# Side-chain variants of a minibinder against a pyridoxamine 5'-phosphate oxidase domain protein

The starting design was a 91-residue helical minibinder, set against the strands and loops of a Mycobacteriales protein with a putative pyridoxamine 5'-phosphate oxidase domain.

Target sequence: MSVVVAAEDLARTLAGYDIAYLITVGGDARPHAVQVRPRLEADRIVLASAGSRTRRNAAERGTVTLLWPPAAAAGYTLLVDGTATVTDGGIEIAITHAVLHRAADQPVIPTGDDCGSDCRPVSSATGRDR

Starting design: SLEDQEEFELDYAQLKQIAKLMSKYGFTFELPEDKKQRVKYLALKAAAELWYMYMSKKGGEAAKIGTAFYNEVMAALAAMLAAYKEAKAKS

Co-folded model of the target and the binder:
Amino acid sequence: MSVVVAAEDLARTLAGYDIAYLITVGGDARPHAVQVRPRLEADRIVLASAGSRTRRNAAERGTVTLLWPPAAAAGYTLLVDGTATVTDGGIEIAITHAVLHRAADQPVIPTGDDCGSDCRPVSSATGRDR
Amino acid sequence: SLEDQEEFELDYAQLKQIAKLMSKYGFTFELPEDKKQRVKYLALKAAAELWYMYMSKKGGEAAKIGTAFYNEVMAALAAMLAAYKEAKAKS
């Protein structure tokens, strides 16, 4: 299930999260995830420092994702996509998209829903259109 | 839930093996040294789910590799949890 997080709500949403990871994918298509300490500054996220592989990946492919895992097993992952610019020792990320995401649990799904995309409840009436 | 309990942190060696499994598929996840094992578990699970989503969107061979990756990682996480539940029930 994915819930869009508006840019104006991101700071408040982040208050429920602790550890961040930056995921970068270079030209070799091999993802690299490393813990980072991001700072939200208005419309961008600033990493004051980043390792050489992370900076190389981001320079080769500017589309990056920040991931905050949930604090509890049933909680939501915060995902922030952005476009990276490598700075002197660090990375600045222009935010393009933010969602709260939870992988679909595997209950019996009585309809042909696409379980690869977590279905958001639209009402208490379950909102399933068969 | 069991995954939310502080004692769940006891199985760090298995978490390192799961990160190594992810590296086998080309996903390098650097485990933080100074965090509780439960925190690392939730991070690995979230990262595996994200990578599975990305590979699935690419389709074709990437989707097959992503499915194999996800199945192996989730099975390893599930086996770790099952072993922990059994050990806890006997203590």
């Amino acid at each position: 299930m994915s819930v869009v997080v508006a840019a104006e709500d991101l700071a408040r949403t982040l208050a429920g999260y602790d550890i961040a990871y930056l995921i970068t994918v270079g030209g070799d298509a091999r993802p690299h995830a490393v813990q980072v300490r991001p700072r939200l500054e208005a419309d961008r996220i600033v990493l004051a420092s980043a390792g050489s592989r992370t900076r190389r990946n981001a320079a080769e492919r500017g589309t990056v994702t920040l991931l905050w895992p949930p604090a509890a097993a049933a909680g939501y992952t915060l995902l922030v996509d952005g476009t990276a610019t490598v700075t002197d020792g660090g990375i600045e990320i222009a935010i393009t998209h933010a969602v709260l995401h939870r992988a679909a649990d595997q209950p019996v799904i009585p309809t042909g829903d696409d379980c690869g995309s977590d279905c958001r409840p639209v009402s208490s009436a379950t909102g399933r259109d068969r | 839930s069991l995954e939310d309990q502080e004692e769940f942190e006891l199985d760090y060696a298995q978490l390192k093996q799961i990160a190594k499994l992810m590296s086998k598929y080309g996903f390098t996840f650097e485990l933080p040294e100074d965090k509780k094992q439960r925190v690392k578990y939730l991070a690995l699970k979230a990262a595996a789910e994200l990578w599975y989503m990305y590979m699935s969107k690419k389709g074709g061979e990437a989707a097959k590799i992503g499915t194999a990756f996800y199945n192996e990682v989730m099975a390893a996480l599930a086996a770790m949890l099952a072993a922990y539940k059994e050990a806890k029930a006997k203590s």

Binder loop residues Phe27 to Glu30 ran alongside target Pro31 to Ala33, joined by backbone hydrogen bonds. The binder's third helix covered a largely nonpolar face that included target Tyr21, Ile23, Leu67 and Leu79, while its first helix met target Ala72 and Ala73. All structures and binding changes described here were computed, not observed in experiments.

## Phe29→Val

Phe29→Val was predicted to weaken binding greatly. In the binder's loop, phenylalanine had rested against target Tyr21 and Ala33, whereas valine reached only Ala33. The hydrogen bond from binder Thr28 to target Arg53 also went, along with some third-helix packing, so the cost may have extended beyond the missing ring. The starting design remained the working design.

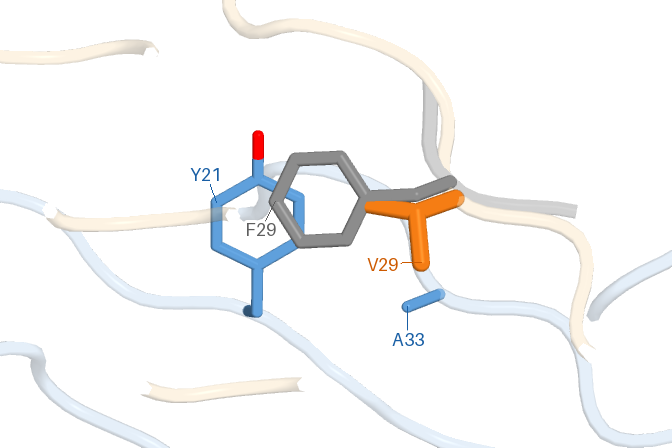
Phe29→Val beside target Tyr21 and Ala33, with the old side chain gray, the new one orange and target residues blue. Throughout, dashed lines are the polar contacts of just the one model drawn; the text follows the consensus of the predictions, so the two can differ.

## Leu50→Trp

The mutation Leu50→Trp was predicted to strengthen binding, and this variant became the working design. From the third helix, both side chains touched target Ile23, Thr65, Leu67 and Leu79. The broad indole ring probably covered this mostly hydrophobic patch more fully, outweighing a lost contact between binder Phe29 and target Ala33.

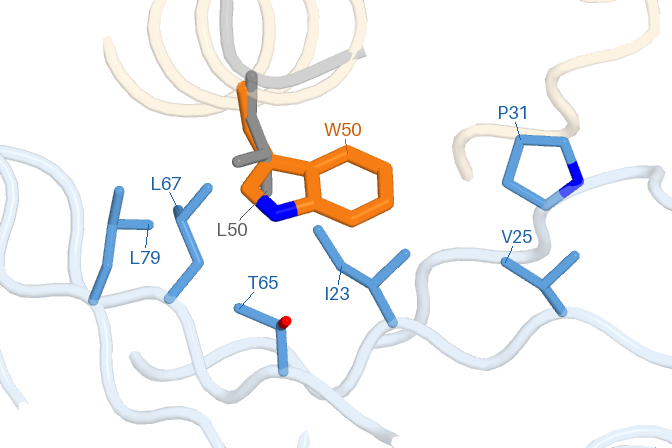
Leu50→Trp among target Ile23, Thr65, Leu67 and Leu79.

## Phe29→Val alongside Trp50

With Trp50 present, Phe29→Val left predicted binding about the same and was not kept. Valine touched target Ala33 in place of Tyr21, and binder Thr28 again lost target Arg53. This time, however, binder Ser23 gained a backbone hydrogen bond to target Arg30, and binder Phe27 reached target Ile23. These gains may have compensated, illustrating how a mutation's cost can depend on the surrounding sequence.

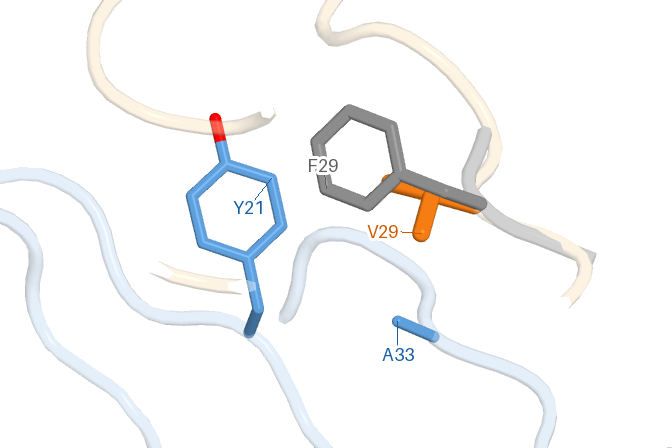
Phe29→Val in the Trp50 design, with target Tyr21 and Ala33.

## Asp4→Ser

Predicted binding held steady with Asp4→Ser. The first-helix aspartate had touched target Ala72 and hydrogen-bonded to the backbone of Ala73; serine made no lasting contact. Either those interactions contributed little, or new packing of binder Leu42 against target Ala71 offset them. Asp4 stayed.

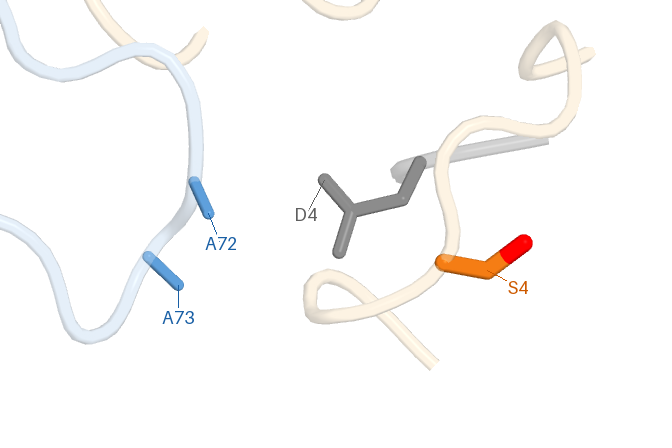
Asp4→Ser near target Ala72 and Ala73.

## Ala43→Met

Ala43→Met was predicted to weaken binding and was set aside. In the third helix, alanine had sat against target Pro69. Methionine also reached target Ile19 and Tyr21, but the binder shifted and its Ala46 lost target Thr77. Despite touching more of the target, the longer side chain probably disturbed a close fit.

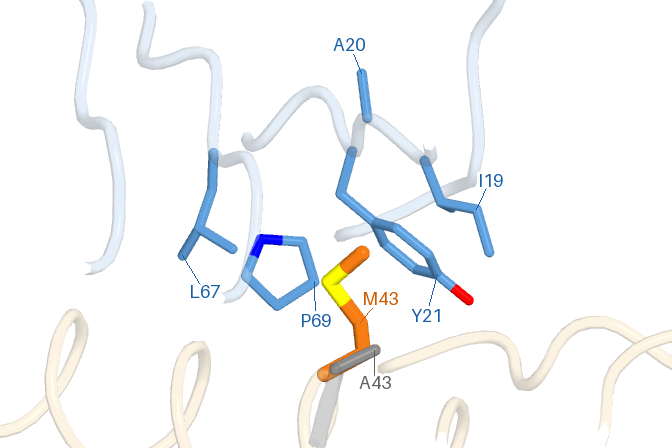
Ala43→Met with target Ile19, Tyr21, Leu67 and Pro69.

## Trp50→Ser

Weaker binding was predicted for Trp50→Ser, so tryptophan was retained. The binder adopted a different pose, in which serine touched target Leu67 and Pro69 and hydrogen-bonded to Thr77, having left Ile23, Thr65 and Leu79. A small polar group apparently could not replace broad nonpolar coverage, consistent with tryptophan's advantage over leucine.

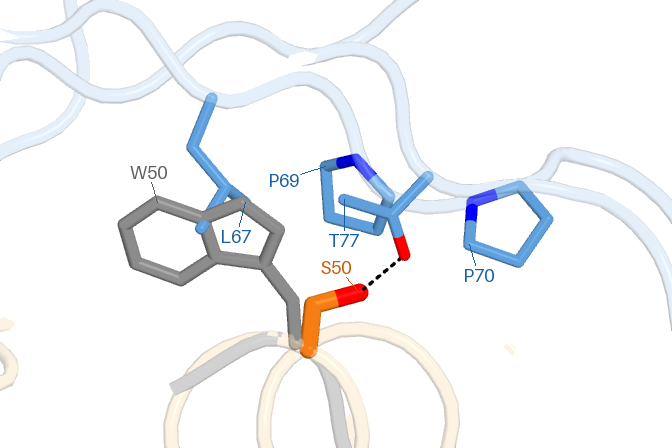
Trp50→Ser with target Leu67, Pro69, Pro70 and Thr77, the old binder superimposed on the new pose.

## Trp51→Tyr

Trp51→Tyr made no clear difference to predicted binding and was not adopted. Either aromatic ring could lie against target Pro31 from the third helix. Changes elsewhere seemed to balance: binder Tyr54 gained contact with that proline, for example, while binder Trp50 lost target Thr65.

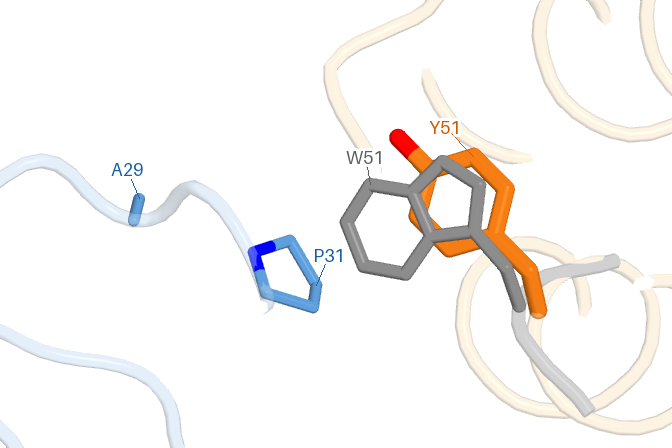
Trp51→Tyr beside target Ala29 and Pro31.

## Gly26→Ile

The loop mutation Gly26→Ile was predicted to weaken binding sharply and was dropped. Glycine had only grazed target Arg30 and Pro31. The variant could not be placed reliably on the target, so no contacts explain the result. A bulky, β-branched side chain may have crowded the site or strained the loop.

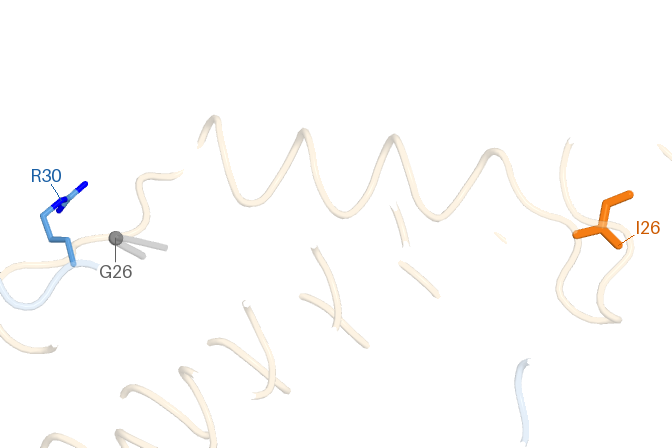
Gly26→Ile near target Arg30, the variant superimposed on the earlier design's pose.

## Gln5→Glu

With Gln5→Glu, predicted binding was essentially unchanged. Neither residue engaged the target consistently from the first helix. Elsewhere, binder Lys35 gained a salt bridge to target Asp18, and binder Glu30 traded a hydrogen bond with target His32 for one with the Gln35 backbone, without evident benefit. Gln5 was kept.

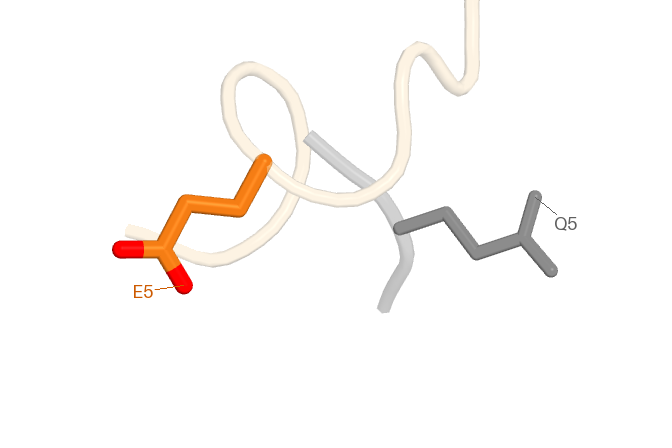
Gln5→Glu, the old binder superimposed on the new pose, with no target residue near enough to draw.

## Lys40→Pro

Lys40→Pro was predicted to strengthen binding and joined Trp50 in the working design. Lysine, in the loop before the third helix, had made no stable target contact, whereas proline rested on target Ile19. The binder shifted, bringing its Leu2 and Gln5 against target Ala73 and its Glu6 against Ala72. In exchange, binder Val39 left target Ile19, and hydrogen bonds to target Tyr21 and Ala71 were lost. Proline's nonpolar ring and restricted backbone may both have favored this seating.

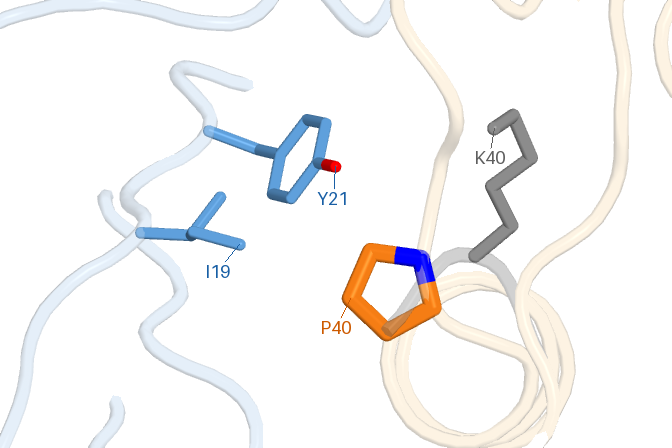
Lys40→Pro beside target Ile19 and Tyr21.

## Glu6→Ser

Glu6→Ser had little effect on predicted binding and was not carried forward. Like glutamate, serine in this first-helix position touched target Ala72 and hydrogen-bonded to the Ala73 backbone. Glutamate's length and charge therefore seemed unnecessary beside this uncharged stretch of loop.

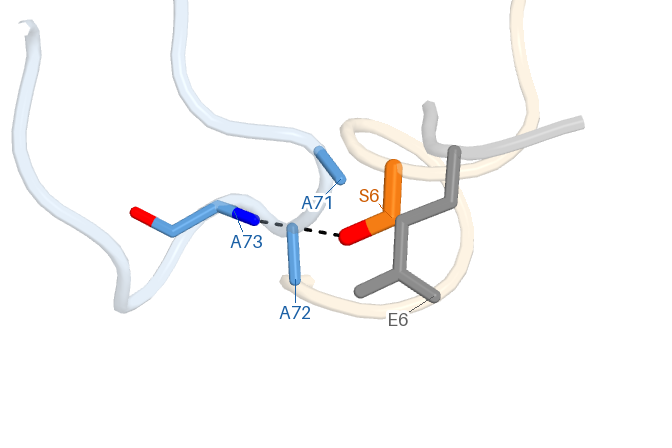
Glu6→Ser with target Ala71, Ala72 and Ala73.

## Glu30→Met

Binding was predicted to stay level with Glu30→Met. Methionine gave up the hydrogen bond to target His32 but still lay against His32 and Val34, and the backbone pairing with Ala33 survived. This loop position probably relied more on its main chain than on its carboxylate. Glu30 remained.

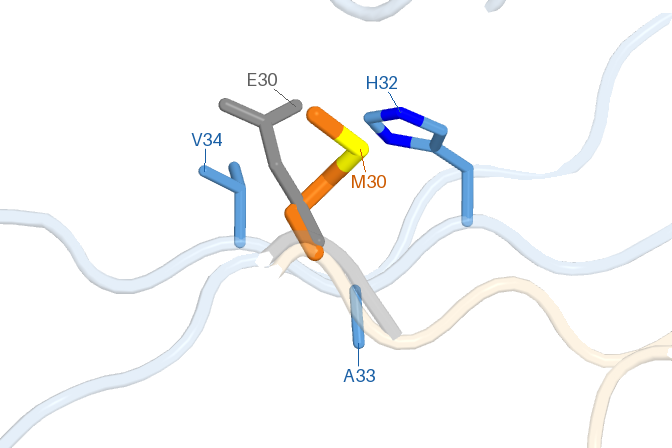
Glu30→Met along target His32, Ala33 and Val34.

## Glu6→Ala

The variant Glu6→Ala was predicted to bind about as well as the working design, which it did not replace. Alanine only brushed target Ala71 to Ala73 and lost the hydrogen bond to the Ala73 backbone. Even the bond that serine had preserved thus appeared dispensable.

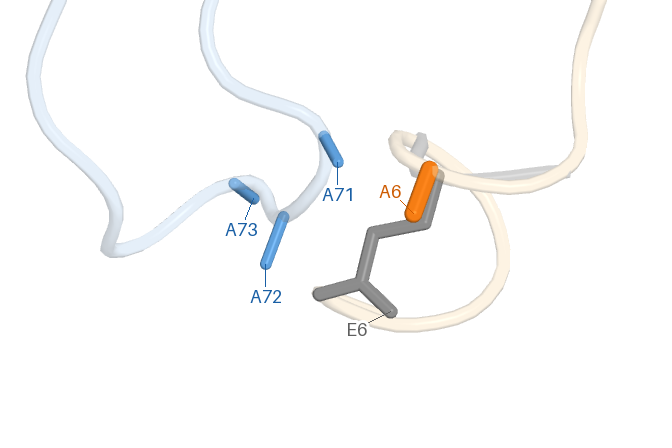
Glu6→Ala near target Ala71, Ala72 and Ala73.

## Ala87→Lys

No appreciable change in binding was predicted for Ala87→Lys, and alanine was retained. This fourth-helix position had no persistent target contact with either residue, which probably explains its tolerance of a charge. A new backbone hydrogen bond from binder Arg38 to target Gln35 brought no clear advantage.

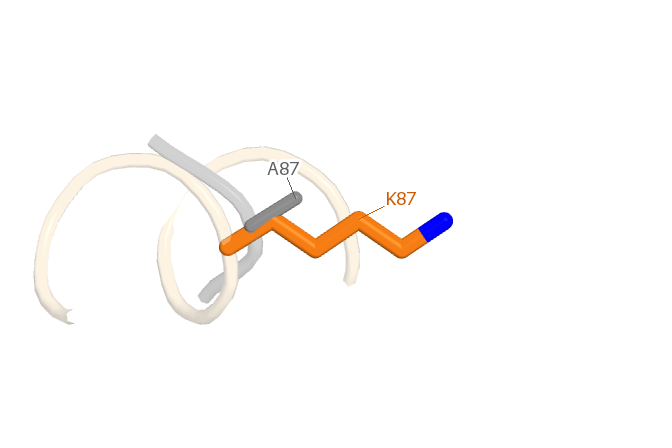
Ala87→Lys, the old binder superimposed on the new pose, with no target residue close enough to show.

## Leu42→Ala

Leu42→Ala was predicted neither to strengthen nor to weaken binding. Leucine had reached from the third helix to target Ala72 and Ala73, while alanine merely skimmed Pro69 and Pro70. As at binder positions 4 and 6, an individual contact with the alanine-rich loop seemed to matter little. Leu42 stayed.

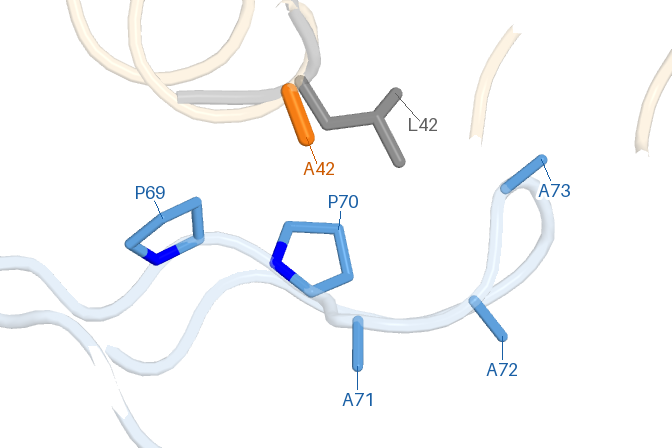
Leu42→Ala beside the target loop from Pro69 to Ala73.

## Ala46→Met

The mutation Ala46→Met was predicted to weaken binding and was discarded. Alanine had fitted against target Leu67 and Pro69; methionine touched Leu67 and His101. The binder shifted, losing first-helix contacts with target Ala72 and Ala73. There was probably too little room beneath the third helix for a long side chain.

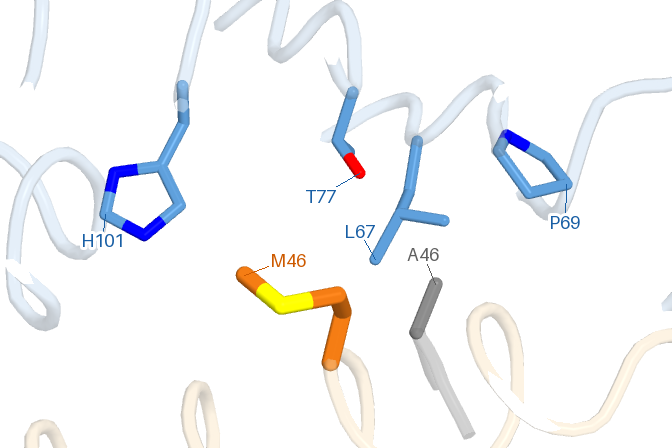
Ala46→Met among target Leu67, Pro69, Thr77 and His101.

## Thr28→Ser

Thr28→Ser left predicted binding much as it was, and threonine was kept. Serine preserved the loop's backbone hydrogen bonds with target Pro31 and Ala33, still touched His32 and added a hydrogen bond to it. As at binder position 30, main-chain pairing appeared to count for more than side-chain detail.

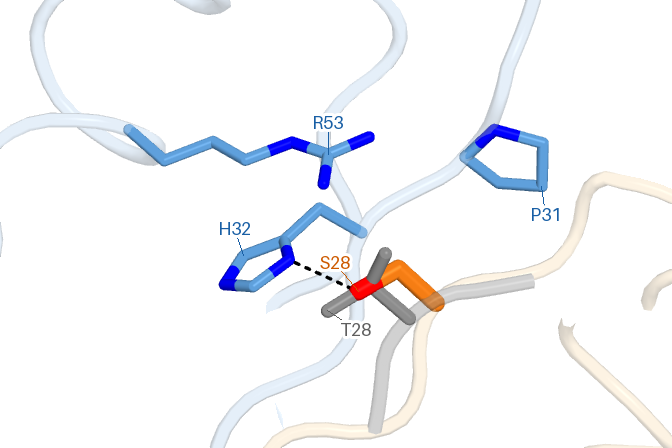
Thr28→Ser with target Pro31, His32 and Arg53.

## Ala46→Leu

Binding was predicted to weaken with Ala46→Leu, so alanine remained. Leucine met target Thr77, Ala103 and Val108 instead of Leu67 and Pro69. The displaced binder gained a salt bridge from its Glu6 to target Arg102 but lost first-helix packing on target Ala72 and Ala73. Together with methionine, this suggested a size limit that hydrophobicity could not overcome.

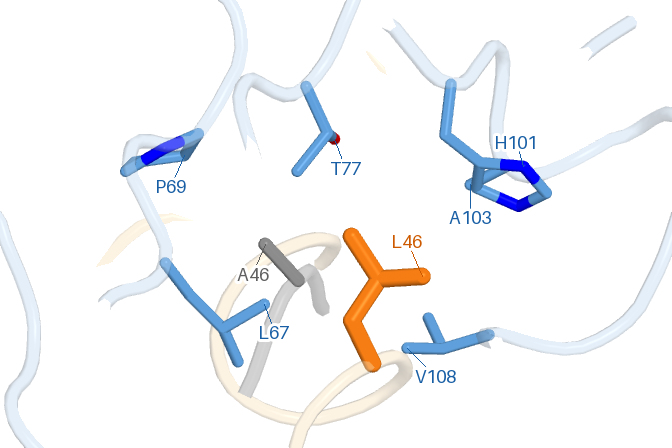
Ala46→Leu with target Leu67, Pro69, Thr77, Ala103 and Val108.

## Gly26→Ser

Gly26→Ser was roughly neutral for predicted binding and was not adopted. Where glycine had scarcely reached target Arg30, serine lay against it and formed a hydrogen bond. The loop could evidently accept a small side chain, suggesting that isoleucine's difficulty lay in its bulk or branching.

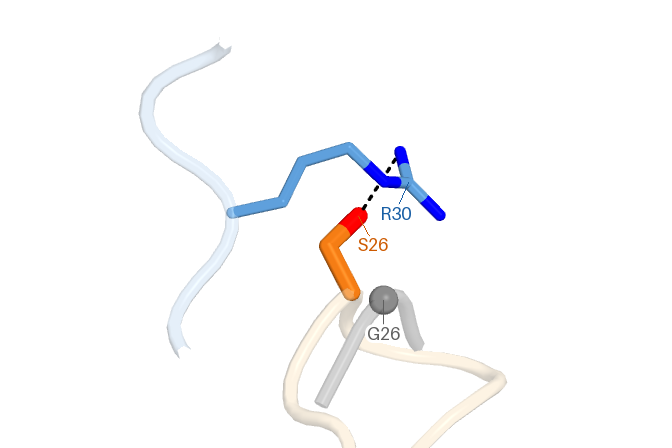
Gly26→Ser beside target Arg30.

## Lys40→Pro/Leu50→Trp and the target's preferences

The best design overall carried Lys40→Pro/Leu50→Trp. It was predicted to bind far more strongly than the starting design, with a confidently modelled interface.

Final design: SLEDQEEFELDYAQLKQIAKLMSKYGFTFELPEDKKQRVPYLALKAAAEWWYMYMSKKGGEAAKIGTAFYNEVMAALAAMLAAYKEAKAKS

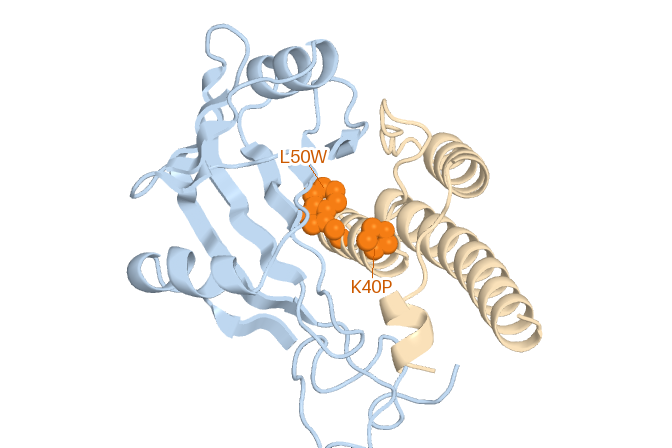
The final complex, with the target pale blue, the binder pale orange and the side chains of binder Pro40 and Trp50 as orange spheres.

The predictions favored a large aromatic residue at binder position 50, covering target Ile23, Thr65, Leu67 and Leu79, and proline at binder position 40, against target Ile19. Between them, binder positions 43 and 46 did best as alanine, which probably let the helix lie close to target Pro69. Binder positions 28 and 30 supplied backbone pairing with target Ala33 and tolerated substitutions that preserved it. Phenylalanine was the safer choice at binder position 29, beside target Tyr21, although valine was tolerated once Trp50 was present.

The changes to avoid in the binder were a small polar residue at 50, long side chains at 43 or 46, and a bulky branched one at 26, where glycine or serine fitted. Individual contacts with the target's alanine-rich loop and added polar bonds made little difference. Overall, the predictions favored broad nonpolar coverage of the target's strands, with small residues wherever the binder approached most closely.